# An antibody against a helical face of ComFB

An aspartate on a helix of the competence protein ComFB stood out in this site: its charged side chain lay among hydrophobic residues, right where the antibody's third heavy-chain loop came to rest.

Target sequence: MDFTSIHNYYEHLVIDYLQTDVIPRVNNKSGVEDRSTDFFLDVACYALSKLPSRYMRHEIDMAFYMEQDERIQMVSVVKKTVDEAVEFITENFNKDERYE

Starting antibody Fv: VH: EVQLVESGGGLVQPGGSLRLSCAASGFYIKLLPMNWVRQAPGKGLEWVGEIKGELLRSTTHYAESVKGRFTISRDDSKNSLYLQMNSLKTEDTAVYYCARGIKGGVPPFYSEYSREPWGQGTTVTVSS VL: DIVMTQTPLSLSVTPGQPASISCKSSQSLLNIFGLTNLNWVLQKPGQSPQRLIYEVSYRDSGVPDRFSGSGSGTDFTLKISRVEAEDVGVYYCMQSLKGRTFGQGTKLEIK

The two are predicted to dock like this:
Amino acid sequence: MDFTSIHNYYEHLVIDYLQTDVIPRVNNKSGVEDRSTDFFLDVACYALSKLPSRYMRHEIDMAFYMEQDERIQMVSVVKKTVDEAVEFITENFNKDERYE
Amino acid sequence: EVQLVESGGGLVQPGGSLRLSCAASGFYIKLLPMNWVRQAPGKGLEWVGEIKGELLRSTTHYAESVKGRFTISRDDSKNSLYLQMNSLKTEDTAVYYCARGIKGGVPPFYSEYSREPWGQGTTVTVSS
Amino acid sequence: DIVMTQTPLSLSVTPGQPASISCKSSQSLLNIFGLTNLNWVLQKPGQSPQRLIYEVSYRDSGVPDRFSGSGSGTDFTLKISRVEAEDVGVYYCMQSLKGRTFGQGTKLEIK
Repeated sequence: MDFTSIHNYYEHLVIDYLQTDVIPRVNNKSGVEDRSTDFFLDVACYALSKLPSRYMRHEIDMAFYMEQDERIQMVSVVKKTVDEAVEFITENFNKDERYE
Repeated sequence: EVQLVESGGGLVQPGGSLRLSCAASGFYIKLLPMNWVRQAPGKGLEWVGEIKGELLRSTTHYAESVKGRFTISRDDSKNSLYLQMNSLKTEDTAVYYCARGIKGGVPPFYSEYSREPWGQGTTVTVSS
Repeated sequence: DIVMTQTPLSLSVTPGQPASISCKSSQSLLNIFGLTNLNWVLQKPGQSPQRLIYEVSYRDSGVPDRFSGSGSGTDFTLKISRVEAEDVGVYYCMQSLKGRTFGQGTKLEIK
């Protein structure tokens, strides 16, 4: 049994959003401390715990197995959920001990 | 403001080695994919390789033309990207650019923070 | 390796007229996420390269809307609806599905 061929589409979207926008946006502000890798891992874990699962094999043709409306909805939910996770992790760690 | 500045270029003999540096300011490189791209005199762009962000274990990938001879690394304490070039050949003569993420992703994720800067380049000349 | 082929390699355009650049890939650029990994990069004279278009048709921040990208599968096109003097430079398509590969470049000049 080879699980390396099984993908969670939401995990890939979360990682893509983090690298495309969230990390540059959070770690680009004047006067804000550089957030650690652990901060963004906690963001990812928190967000993924609130997202459903959408499993697929890497060999699967997207045209056959995913409707465009579903893809659009997943992207929207990921963006919202990750943004909320950033706020939650920021507020609940009070001032950065673990993320230094 | 986001900036990348390459340095370390120069004249080197075939078979020699050279180490290029790329200093980043306005962002931290350890979490983001970084790339080297080169341009031989009068020629087009050629991708050299990438190092992924720490969230993806900083794995590296290289173009076939440089695999085994070039190594990409970064020093997070200096916010700098490096290209170690060994066994240099005359065909490695080029302007070398560093760039933050040169590909696209999911379009609705893009914002003003998603622009991917390139440095000004540093020149490597390999000749006898 | 995925080969990227551009045509034409050189293009002279009268200001205000449209321009079109074709790019063909040796295989489909569609990934498992439904994204087509085709980008366009511009290098203006004496400048570093800059990305213009990602994901076939999406303009990067600050890119004028006279630039448009289209295509699917293996065939892609960059169009400039009205060429301006500032558009002079070399245009590259670039695939990002497996490693990265640039086309040969298309030099755009004003006639």

Every verdict on binding came from scoring a predicted structure, so neither structures nor outcomes were measured. Numbering is sequential along each chain, and each mutant was made from the best design so far, called the reference.

## The long heavy-chain loop, CDR-H3

The first mutant, heavy-chain Tyr113Asp, replaced a ring that lay against target Pro24 and Arg25. It was predicted to bind far worse. No reliable pose emerged, but lost packing and a new negative charge near target Asp21 were plausible causes.

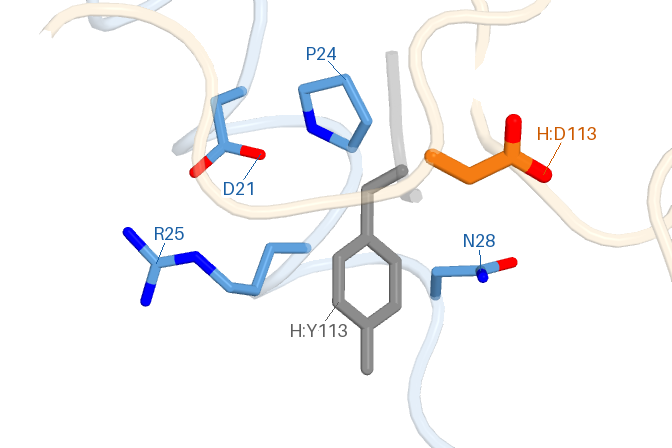
Heavy-chain Tyr113Asp laid onto the reference pose, with the old side chain gray, the new one orange, and target Asp21, Pro24, Arg25 and Asn28 blue. Throughout, dashed lines are the polar contacts of just the one model drawn; only those that persist from model to model count as bonds in the text.

Next came heavy-chain Gly105His and Phe109Leu. The glycine had grazed target Asp16, while the phenylalanine sat among target Leu13, Asp16, Tyr17, Val75, Val78 and Lys79. The calculation strongly disfavored the pair and could not place the antibody with confidence. Leucine may have underfilled the pocket, or histidine may have distorted the loop.

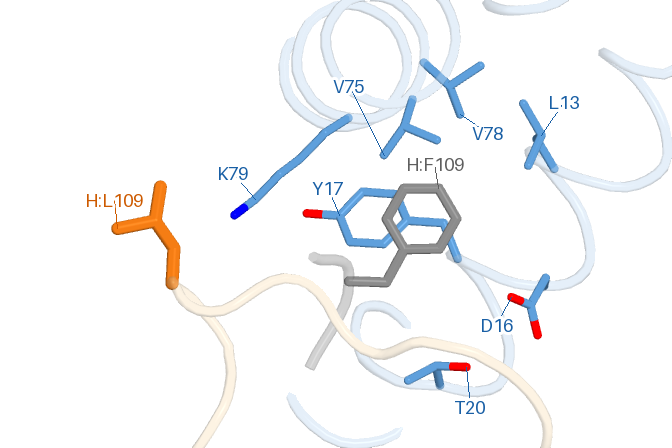
Heavy-chain Phe109Leu laid onto the reference pose, near target Leu13, Tyr17, Val75 and Val78.

Heavy-chain Phe109Leu was then paired with heavy-chain Leu31Met, at a leucine touching target Ile23, Thr37 and Phe40. This mutant was far inferior by the score, its pose uncertain. Suspicion fell on the change common to both pairs, although it was never tested alone.

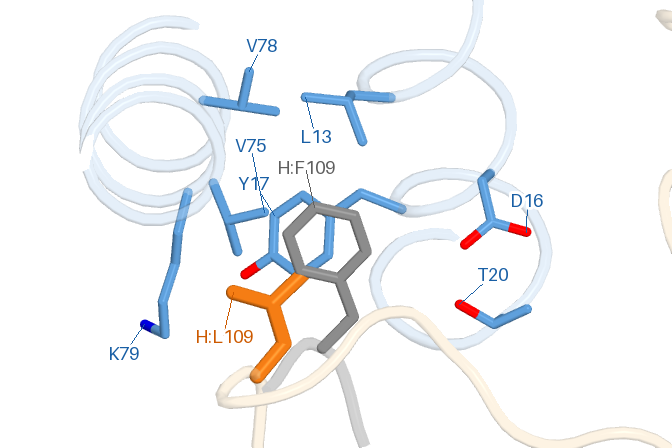
Heavy-chain Phe109Leu with target Leu13, Asp16, Tyr17, Val75 and Lys79.

## CDR-H1, CDR-H2 and the light-chain edge

Heavy-chain Tyr28Thr removed a ring resting on target Asp34. The modelled interaction got much stronger, and this mutant became the reference. Threonine hydrogen-bonded to that aspartate, suggesting that a small polar group suited the acidic target loop better than a bulky ring.

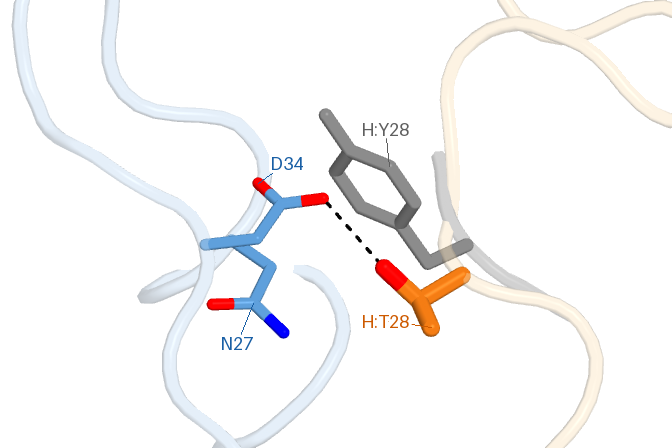
Heavy-chain Tyr28Thr beside target Asn27 and Asp34.

Heavy-chain Lys30His and Leu55Lys altered a lysine that skimmed target Thr37 and a leucine that leaned on target Phe40 and Leu41. The result was expected to be a much weaker binder and had no dependable pose. Putting a charge against that hydrophobic patch was a likely cost, though the histidine could have contributed.

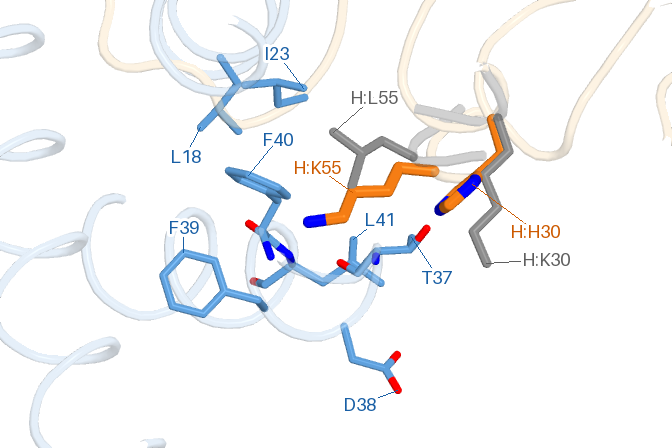
Heavy-chain Leu55Lys and Lys30His laid onto the reference pose, near target Thr37, Phe40 and Leu41.

Light-chain Ile32Gln changed a residue in contact with target His7, His58 and Glu59. Predicted binding stayed about the same, so the reference stood. Glutamine kept only the glutamate contact, implying that packing against the histidines mattered little.

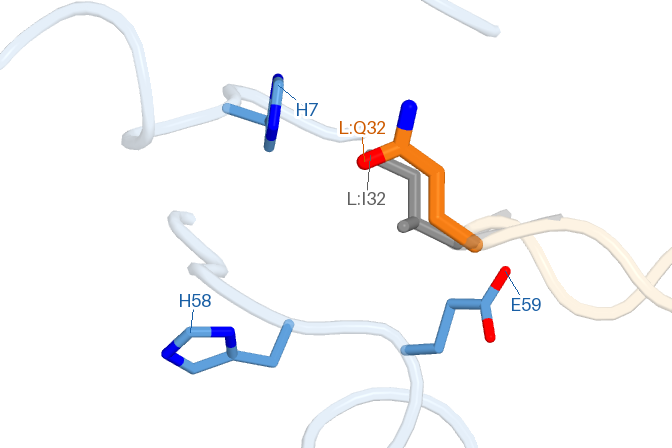
Light-chain Ile32Gln with target His7, His58 and Glu59.

Heavy-chain Leu31Tyr enlarged the side chain nestled among target Ile23, Thr37 and Phe40. It was heavily disfavored by the calculation. Tyrosine gained hydrogen bonds to target Thr37 but left Phe40, and the bond between heavy-chain Thr28 and target Asp34 disappeared. The ring probably displaced its neighbours at a cost the new bonds could not repay.

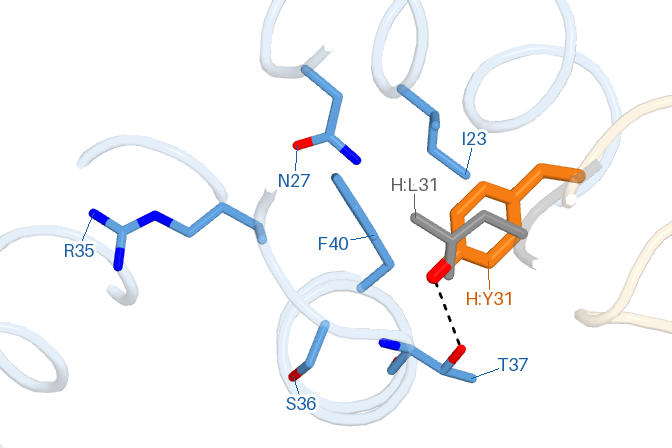
Heavy-chain Leu31Tyr among target Ile23, Thr37 and Phe40.

## CDR-H3 and CDR-L1

Heavy-chain Ser114Gly removed a side chain hydrogen-bonded to the backbone of target Thr20, while light-chain Gly34Glu added one where glycine had brushed target Met62. Together they were predicted to bind far worse. With no trustworthy pose, the lost bond could not be separated from possible crowding by glutamate.

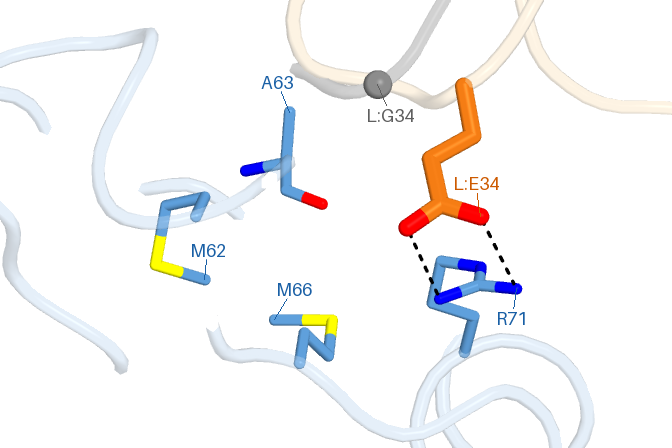
Light-chain Gly34Glu near target Met62, Ala63, Met66 and Arg71.

Heavy-chain Tyr113Ile replaced the ring that now spanned target Pro24, Arg25 and Asn28. The modelled interaction weakened sharply, and the pose was unresolved. Since isoleucine, like aspartate, was a poor substitute, this surface seemed to need tyrosine's flat shape or reach, beyond mere hydrophobicity.

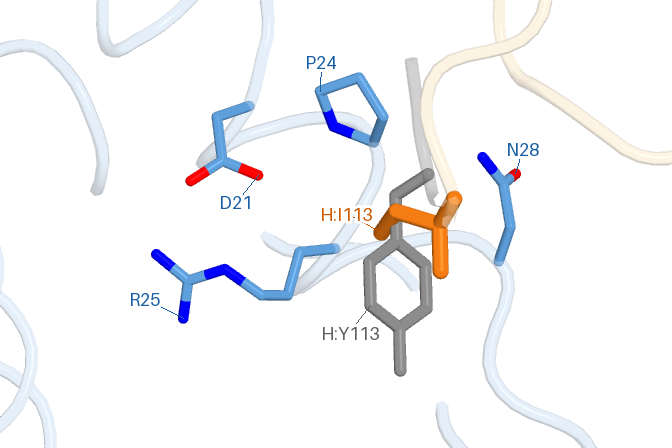
Heavy-chain Tyr113Ile with target Asp21, Pro24, Arg25 and Asn28.

Heavy-chain Pro108Glu came with light-chain Phe33Leu. The proline had touched target Val75 and bonded through its backbone to Lys79; the phenylalanine had met target His7, Tyr9 and His12. Superior by the score, this mutant became the reference. Glutamate preserved the proline's contacts, while leucine made a backbone hydrogen bond to target Tyr9 and lay against Tyr9, His12, Leu13 and Asp16. An acid near target Lys79 may have helped, but neither change could be credited separately.

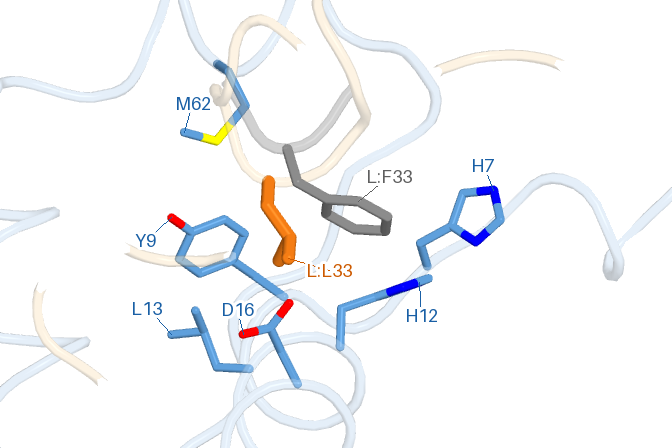
Light-chain Phe33Leu with target His7, Tyr9, His12, Leu13 and Asp16.

The next mutant combined heavy-chain Tyr113Asp, at the ring over target Pro24, Arg25 and Asn28, with light-chain Leu33Phe, at the leucine just introduced. It was expected to be a weaker binder. Phenylalanine lost target Leu13 and Asp16. Aspartate still reached target Pro24 and Arg25 but sat close to Asp21, supporting the idea of charge repulsion.

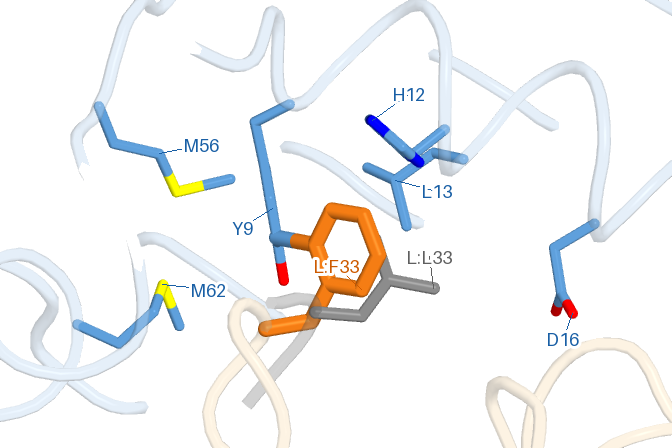
Light-chain Leu33Phe beside target Tyr9, His12, Leu13 and Asp16.

Heavy-chain Ile102Leu and light-chain Asn31Asp followed. The isoleucine had no consistent target contact, and the asparagine only grazed target Glu59. The calculation favored the pair, and both entered the reference. Neither gained contacts itself, but heavy-chain Lys103 now formed a salt bridge with target Asp16, touched Gln19 and hydrogen-bonded to Thr20. The benefit was probably indirect, through a repositioned loop.

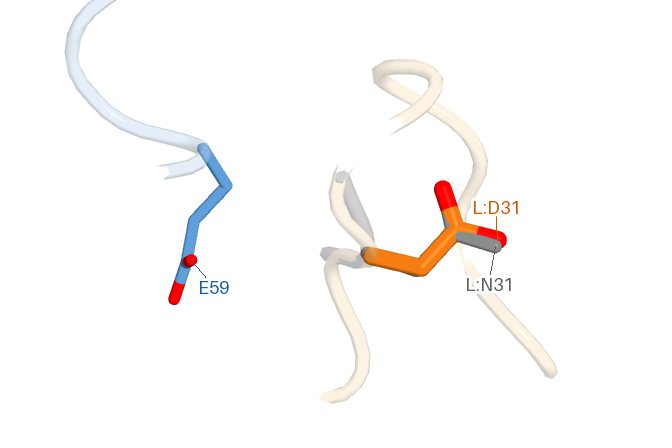
Light-chain Asn31Asp near target Glu59.

## Hydrophobic contacts along the helices

Heavy-chain Leu32Ile and Phe109Arg changed the leucine on target Gln19 and Ile23 and the ring in the pocket around target Tyr17 and Val75. This mutant was predicted to bind much worse. The pose shifted, isoleucine made only glancing contact, and arginine left the pocket to form salt bridges with target Asp21 and Asp83, close to the like-charged Arg25. Heavy-chain Lys103 also lost its salt bridge. The new ion pairs apparently could not replace the original packing.

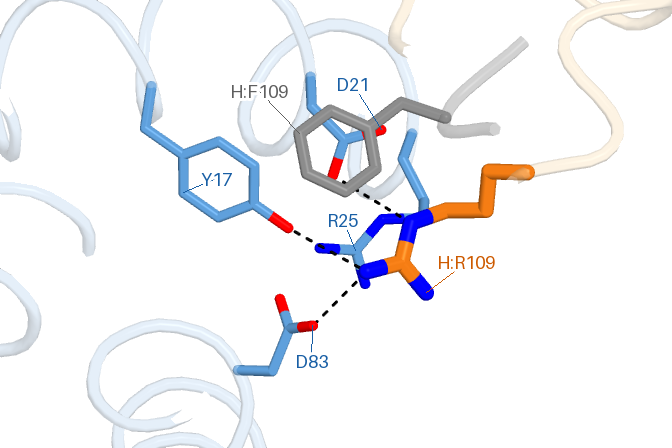
Heavy-chain Phe109Arg, with the old binder laid onto the new pose, near target Tyr17, Asp21, Arg25 and Asp83.

Heavy-chain Leu55His replaced the leucine against target Thr37, Phe40 and Leu41. The modelled interaction got weaker. Histidine abandoned that patch to hydrogen-bond with target Gln19, which, like the earlier lysine mutant, suggested a need for a nonpolar side chain here.

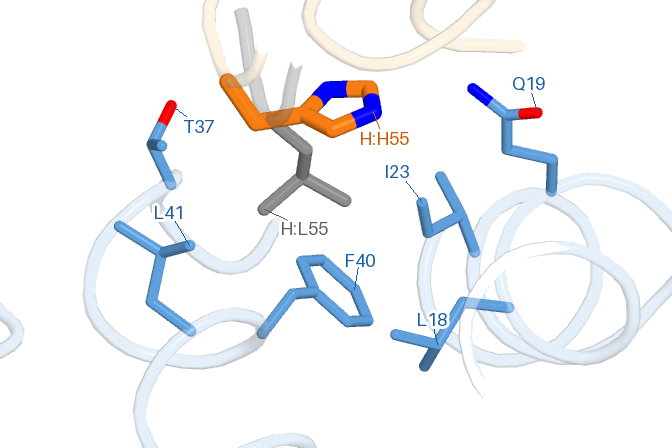
Heavy-chain Leu55His with target Gln19, Thr37, Phe40 and Leu41.

Light-chain Leu33Phe was then tried alone, at the leucine touching target Tyr9, His12, Leu13 and Asp16. The calculation had no clear preference, and leucine stayed. Phenylalanine rested on target Tyr9, His12 and Met56. This tolerance hinted that the heavy-chain changes had driven both earlier double mutants involving this position, although the background had since changed.

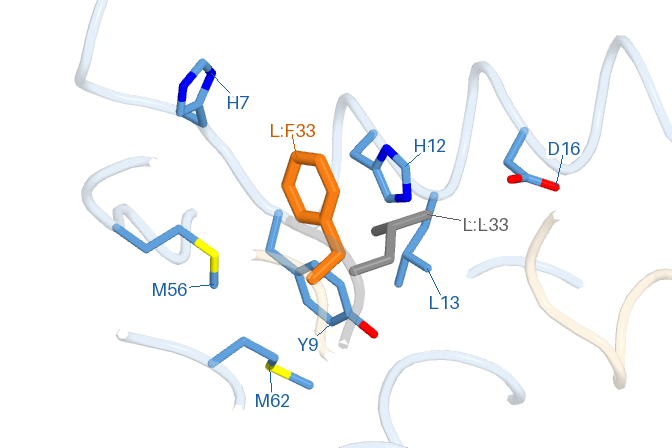
Light-chain Leu33Phe among target Tyr9, His12, Leu13, Asp16 and Met56.

Heavy-chain Leu31Ile and Tyr110Asp altered the leucine on target Ile23, Thr37 and Phe40 and the tyrosine on target Thr20. The mutant was inferior by the score. Isoleucine lost target Thr37, aspartate scarcely reached Thr20, and heavy-chain Lys103 lost its hydrogen bond there. Either change might have loosened the fit.

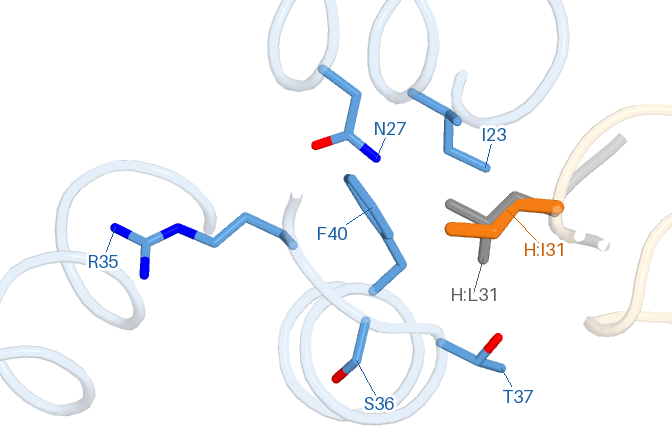
Heavy-chain Leu31Ile beside target Ile23, Thr37 and Phe40.

## The whole interface

The best design carried heavy-chain Tyr28Thr, Ile102Leu and Pro108Glu with light-chain Asn31Asp and Phe33Leu. Its interface was confidently modelled, and it was predicted to bind far better than the start.

Final design: VH: EVQLVESGGGLVQPGGSLRLSCAASGFTIKLLPMNWVRQAPGKGLEWVGEIKGELLRSTTHYAESVKGRFTISRDDSKNSLYLQMNSLKTEDTAVYYCARGLKGGVPEFYSEYSREPWGQGTTVTVSS VL: DIVMTQTPLSLSVTPGQPASISCKSSQSLLDILGLTNLNWVLQKPGQSPQRLIYEVSYRDSGVPDRFSGSGSGTDFTLKISRVEAEDVGVYYCMQSLKGRTFGQGTKLEIK

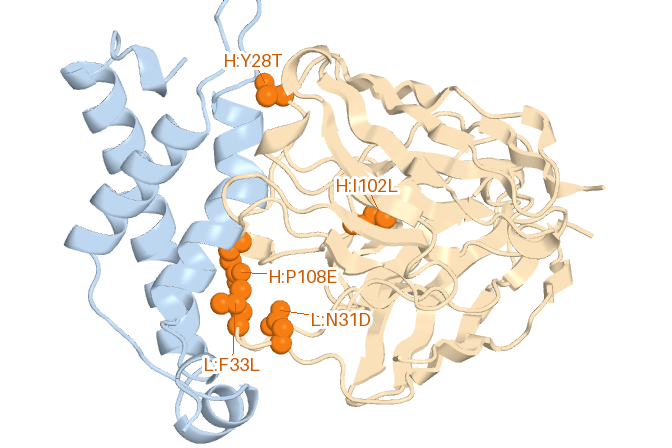
The final complex, with the target pale blue, the antibody pale orange, and side chains differing from the start as orange spheres.

The predictions favored a binder built around two heavy-chain aromatics: Tyr113 over target Pro24 and Arg25 and, on the evidence of double mutants only, Phe109 in the pocket by target Leu13, Tyr17, Val75 and Val78. They preferred leucines at heavy-chain 31 and 55 against the patch around target Phe40, and a small hydrogen-bonding residue at heavy-chain 28 for target Asp34. In the best model, heavy-chain Lys103, Glu108 and Ser114 added polar links to target Asp16, Arg71 and Thr20, respectively. Light-chain 32 and 33 were more forgiving.

The calculation argued against an acid near target Asp21, a bulky ring at heavy-chain 31, and polar groups in place of the central hydrophobic contacts, even when they found new hydrogen bonds or salt bridges.